Engineer: The target is a DUF4864 domain-containing protein from an Acidobacteriota bacterium, and the starting design is an 83-residue minibinder. How does it sit?

Target: MRLAKLGLVAALGATLYAGAVRAAAASEPAPELTPRQVVEAQLAALRANDEPTPDAGIRTAFRFASPENRRTTGPIDHFIAMVKNPVYAPLLNHRAAHLSETTEKDELARIKVTVLPEHGEEAAFVWILARVRAEGCDGCWMTSTVMRVESKHSPFSVAALRER

Starting design: MKKYTKENIEKLFKKIMKYIEERKKHGDISLDKDQQNLKAFKEKQKKYLDTPEEIKLVNKILEFLLEETEKEYKESKKKRKKK

Structure prediction before any mutation:
């Protein structure tokens, strides 16, 4: 029924006027994206990992990986296998995420992320971003590394996660 | 003179690990996963430290992590003394 699509368009129009609370639809690096927006874009993509195609979320995250990161994590099939490893898998299809304040120094930024995974206990990560001069994206924040950290006994915000 | 070298990477890593070990001695054994992941990070980076730019970036990342670790250590020590 084509008329149901008209109702959907109206709802999308209202979303547009509310403004992007998140870096919605960011799918690749851009100079105007902040470190926080880069992490939010990756988390949003990973939360819906198989939309519109299998592993689309992981592929989006790889587009944000810095050239130096890609030398250790690429090619894309290796990166996909790595993210599906139990260390990183809690990011896939997670139910909720909390991001710390951004700590920025020089051309590095750090954001602590805690997710409530689809299954199991919360998981915490440290995102480190670098501002790079990549082909086609001069001055862009890109992911340098993501390290899994202990959430239960870490000073990383279990209490802040609960408050959400 | 502050050189971004492979040797300085080792020094920074040792400092971070020393803070973690000290916190573990005072009952914060939850840091085992953090310690394992930092060791894995170091081993992975050794394999791919091929250019001056990569060496400089890893130095800067470890400096960043050291600052956080020092802050956490000081906060942990402060809590122990207030109890």

Analyst: Every structure and mutation effect here is inferred by computation, not measured. The binder's second helix runs along target M147 to E150 and reaches T72. Its third helix lays I61, F64 and L65 on the target's strands, while binder E54, E67 and E68 form salt bridges with target R71, K105 and R110, respectively.

Engineer: What does D34N+L38Y do?

Analyst: The pair is predicted to bind more tightly and becomes the parent sequence. In helix 2, N34 stays against target V149 and sheds a negative charge beside target E150, though it loses a hydrogen bond to that residue's backbone. Y38 rests on target M147, which leucine only grazes. Less repulsion and fuller packing could each contribute.

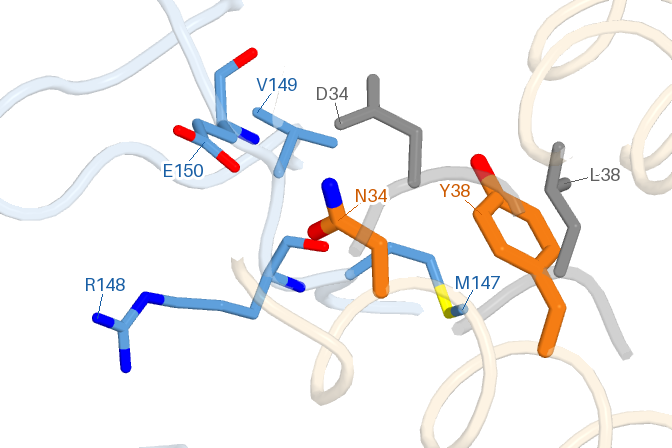
D34N+L38Y near target M147 to E150, with old side chains gray, new ones orange and target residues blue. The close-ups each come from a single predicted structure, whose polar contacts are dashed; a bond that most other predictions lack is treated as absent in the text.

Engineer: How about F41Y, also in helix 2?

Analyst: The predicted effect is positive, and Y41 is carried forward. The ring keeps target M147 but loses T145. A hydroxyl may suit a partly exposed site, but the contacts do not explain the gain.

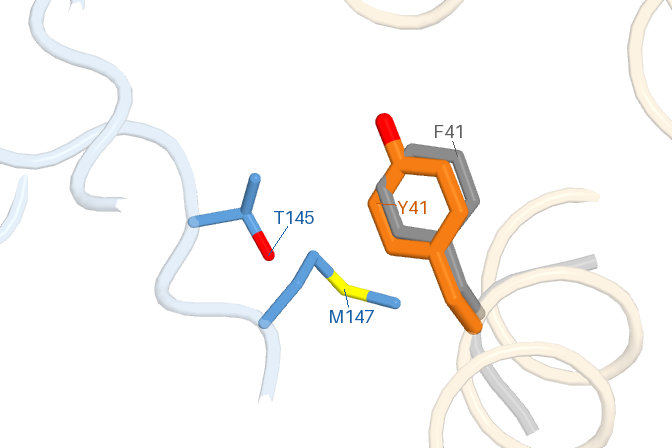
F41Y beside target T145 and M147.

Engineer: And R23Q+Q36R?

Analyst: That is predicted to be deleterious, so the parent sequence stands. Binder R23, in helix 1, hydrogen-bonds to the backbone of target E150, whereas the shorter glutamine makes no lasting contact. Binder Q36 brushes target V87, and arginine there finds no partner. Either mutation could be responsible.

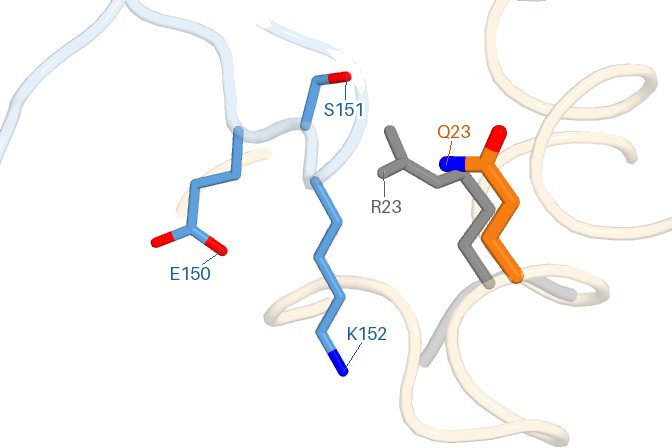
R23Q near target E150, S151 and K152.

Engineer: What happens with K2Q+L65M?

Analyst: This variant is predicted to bind more weakly and is dropped. Binder position 2 stays clear of the target. In helix 3, L65 touches target V126, I128 and M147, and methionine loses V126. Branched leucine may fit this hydrophobic patch better, although K2Q could also matter.

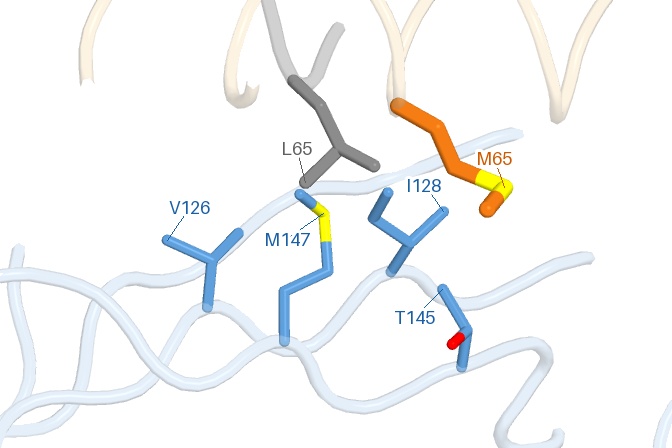
L65M among target V126, I128, T145 and M147.

Engineer: What about F64L+K79E?

Analyst: The predicted effect is strongly negative, with no reliable placement of the binder. In the parent sequence, F64 spreads over target T103, K105, L108, A109, R110 and I128, while binder K79 leans on target H153. Leucine probably covers too little of that broad site, but the charge reversal may share the blame.

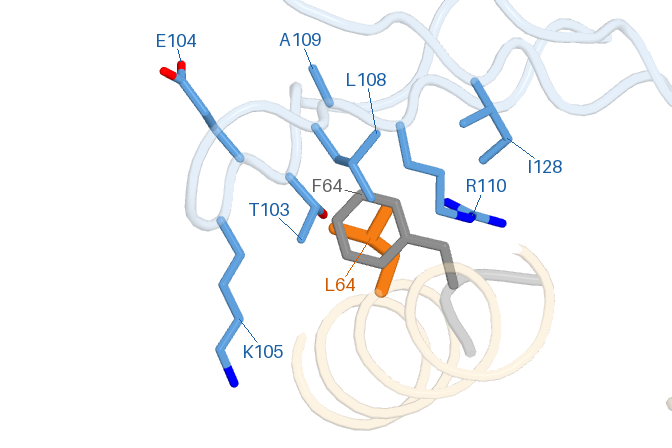
F64L beside target T103, K105, L108, A109, R110 and I128.

Engineer: How does F13I fare?

Analyst: It is predicted to be deleterious. Neither side chain at this helix 1 position holds the target, yet binder E67 loses its salt bridge to target R110, and binder L31 leaves target E150. Altered packing within the binder may shift its binding helices.

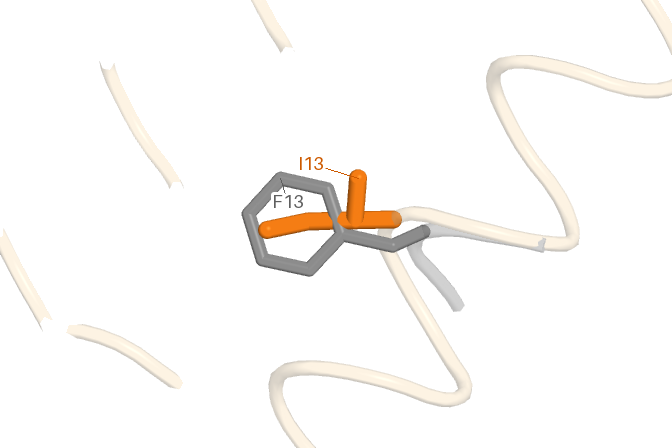
F13I, with no target residue close enough to draw.

Engineer: What comes of K2Y+Y38T?

Analyst: The pair is predicted to bind much more weakly, and the model cannot place it with confidence. Binder K2 has no target partner to lose, whereas Y38 lies on target M147. The small threonine is therefore the likelier cause, though this step cannot separate them.

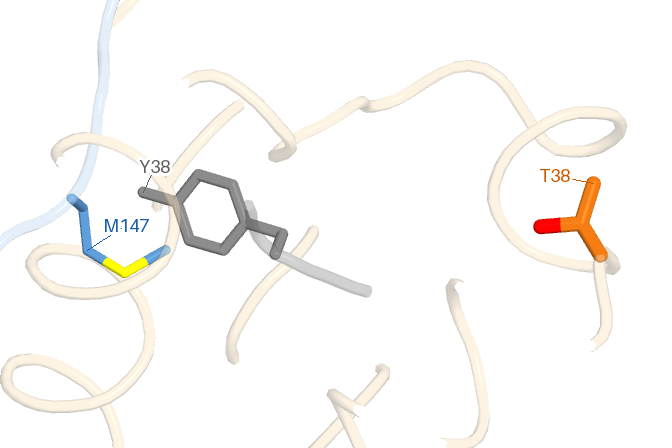
Y38T near target M147, overlaid on the parent sequence's pose.

Engineer: And E54S, in helix 3?

Analyst: It is predicted to be neutral and is not kept. Serine gives up the salt bridge to target R71, but binder D50, in the nearby loop, forms one instead and may compensate.

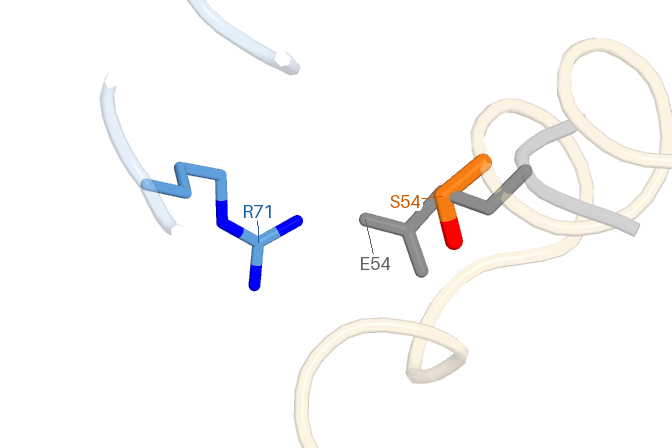
E54S beside target R71.

Engineer: What about N37S+E54S?

Analyst: Together they are predicted to be beneficial, giving a new parent sequence. In helix 2, S37 loses asparagine's hydrogen bond to target Y88 but still touches M147 and R148 and bonds to the R148 backbone. Binder Q36 gains target V87, and D50 again takes over target R71. Since E54S alone is neutral, N37S probably drives the gain, perhaps by letting the helix settle more comfortably.

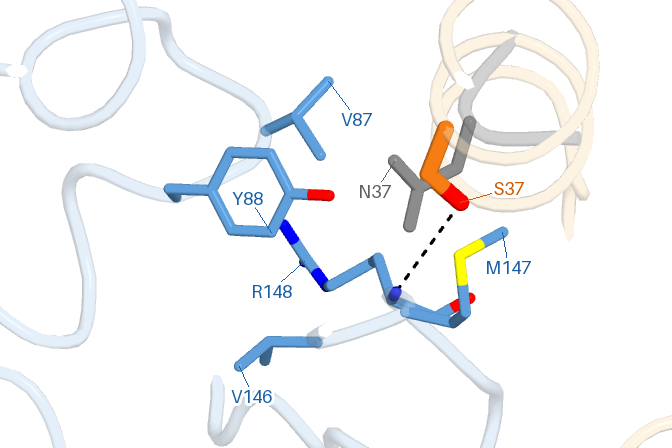
N37S among target V87, Y88, V146, M147 and R148.

Engineer: What does Y38S do?

Analyst: The predicted effect is large and negative. Serine loses tyrosine's contact with target M147, and the neighboring contacts rearrange, with binder K33 leaving target P86, V87 and R148. Together with the threonine variant, this suggests that position 38 needs bulk.

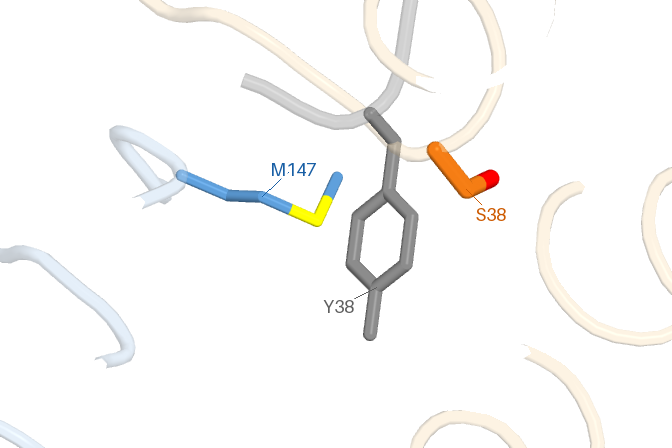
Y38S near target M147, with the parent sequence overlaid on the variant's pose.

Engineer: How about L31V, in the loop before helix 2?

Analyst: Predicted binding is about the same, so leucine stays. The shorter valine only skims target E150, but binder I29 moves against that residue and may make up the difference.

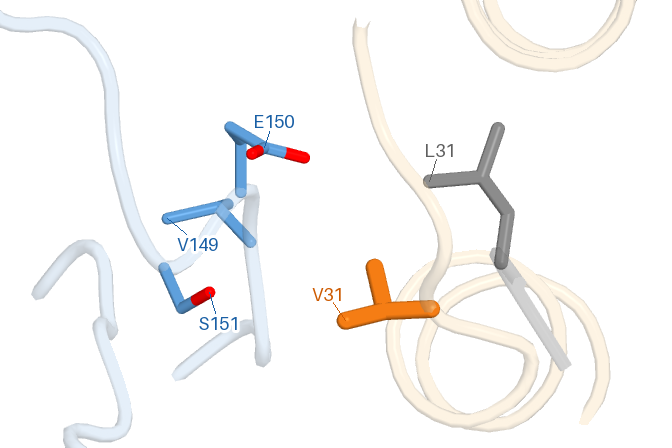
L31V near target V149, E150 and S151.

Engineer: And S37M+E67Y?

Analyst: That combination is predicted to be strongly deleterious. Binder M37 adds contact with target V87 but loses serine's hydrogen bond to the R148 backbone. In helix 3, Y67 forfeits glutamate's salt bridge to target R110 and gains nothing. Both remove a polar interaction, and their shares are unknown.

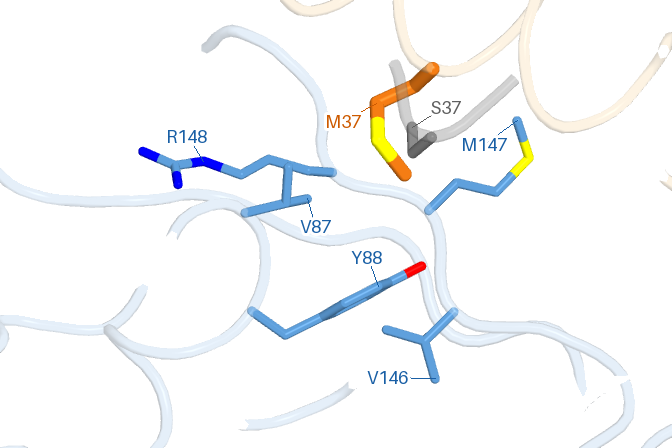
S37M among target V87, Y88, V146, M147 and R148.

Engineer: What is the effect of K60Q?

Analyst: The binder is predicted to bind far more weakly, with no dependable binding arrangement. From helix 3, K60 forms a salt bridge with target D106 and lies against L108. Glutamine is shorter and uncharged, so lysine's charge and reach both plausibly matter.

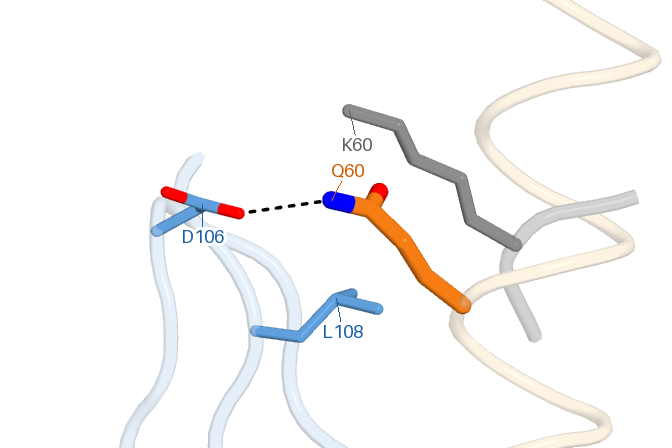
K60Q beside target D106 and L108.

Engineer: What about F13I+F64L?

Analyst: The predicted effect is severely negative, and the docking becomes uncertain. Binder F13 makes no steady target contact, and F13I alone costs less in an earlier parent sequence. That points to losing the F64 ring from the surface around target L108 and R110, although F64L never appears alone.

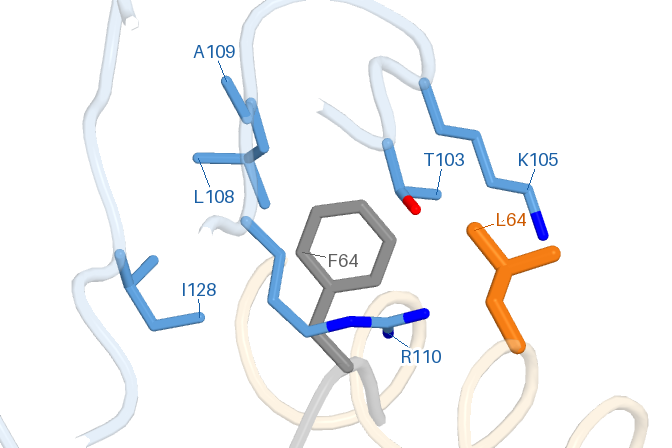
F64L near target T103, K105, L108, A109, R110 and I128, overlaid on the parent sequence's pose.

Engineer: How does L65Y turn out?

Analyst: Tyrosine is predicted to bind much more weakly. It keeps target M147 but trades V126 and I128 for V149, as though the ring is too large for leucine's site. Methionine also loses target V126, which fits a preference for leucine's shape.

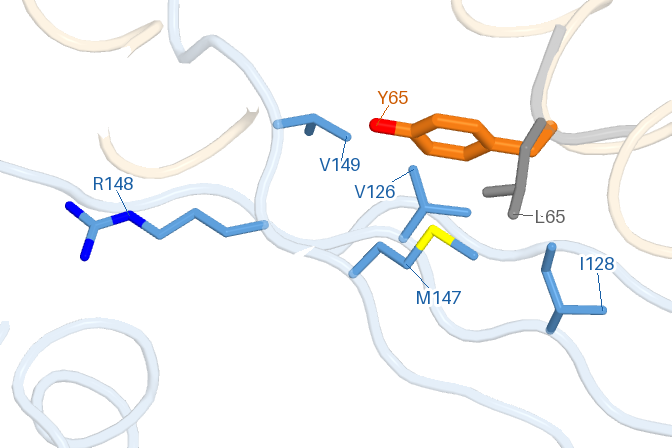
L65Y among target V126, I128, M147, R148 and V149.

Engineer: And L57R, in the same helix?

Analyst: It is predicted to be neutral and is left out. Arginine keeps leucine's contact with target E68 and adds a salt bridge to it. Exposed charge pairs often yield little, because both partners must give up water.

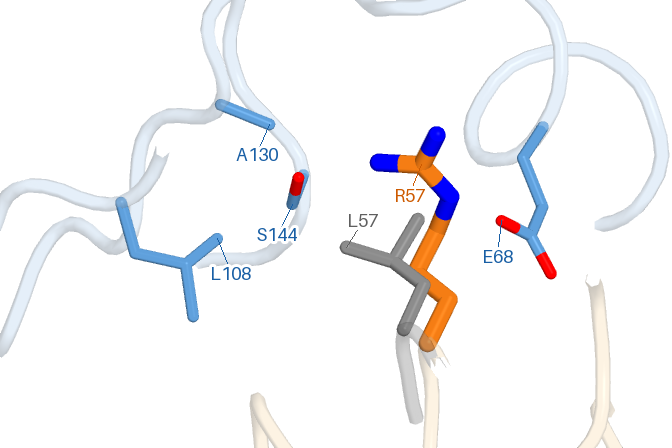
L57R near target E68, L108, A130 and S144.

Engineer: What does D50E do?

Analyst: The predicted effect is negligible, and aspartate remains. The longer glutamate loses the loop's salt bridge to target R71 without an evident replacement, suggesting that this bridge contributes little.

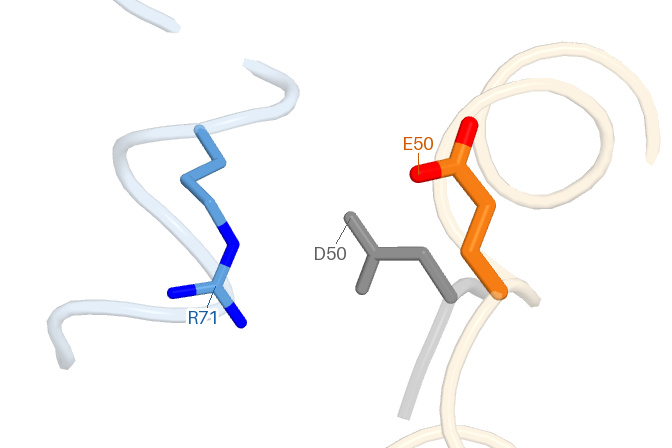
D50E beside target R71.

Engineer: How about K42Y?

Analyst: It is predicted to bind more tightly and is kept. Neither residue at this helix 2 position has a steady target contact. Elsewhere, binder I29 gains target K152 and the backbone of binder D32 bonds to target E150, while binder K33 and Q36 leave target V87. The benefit may be indirect, and its cause is unclear.

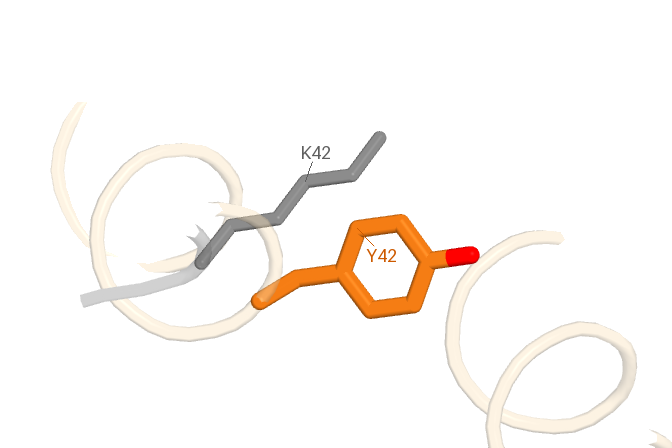
K42Y, with no target residue close enough to draw.

Engineer: Which design comes out best overall?

Analyst: The one carrying D34N+N37S+L38Y+F41Y+K42Y+E54S. It is predicted to bind far more tightly than the starting design, and its interface is modelled with confidence.

Final design: MKKYTKENIEKLFKKIMKYIEERKKHGDISLDKNQQSYKAYYEKQKKYLDTPESIKLVNKILEFLLEETEKEYKESKKKRKKK

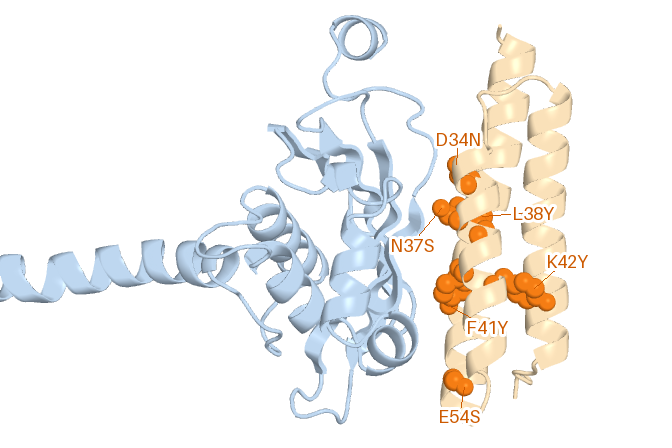
The final complex, with the target pale blue, the binder pale orange and side chains that differ from the start as orange spheres.

Engineer: So what does this target want from a binder?

Analyst: The predictions favor hydrophobic coverage of its strands. Binder F64 spreads across target T103, K105 and L108 to R110, L65 fits against target I128 and M147, and tyrosines at binder positions 38 and 41 also cover M147.

Around that core, they favor lysine at binder position 60, which can pair with target D106, and a small hydrogen-bonding residue at 37 for the target R148 backbone. Uncharged N34 near target E150 and acidic binder E67 near target K105 and R110 look suitable, though their evidence comes from paired mutations. Away from the target, binder F13 and Y42 are preferred, while positions 31, 50, 54 and 57 tolerate the substitutions tried.

The predictions argue against small polar residues at binder position 38, a bulky ring at 65, removing the charge at 60 and, probably, shrinking F64. They show little reward for salt bridges to target E68 or R71.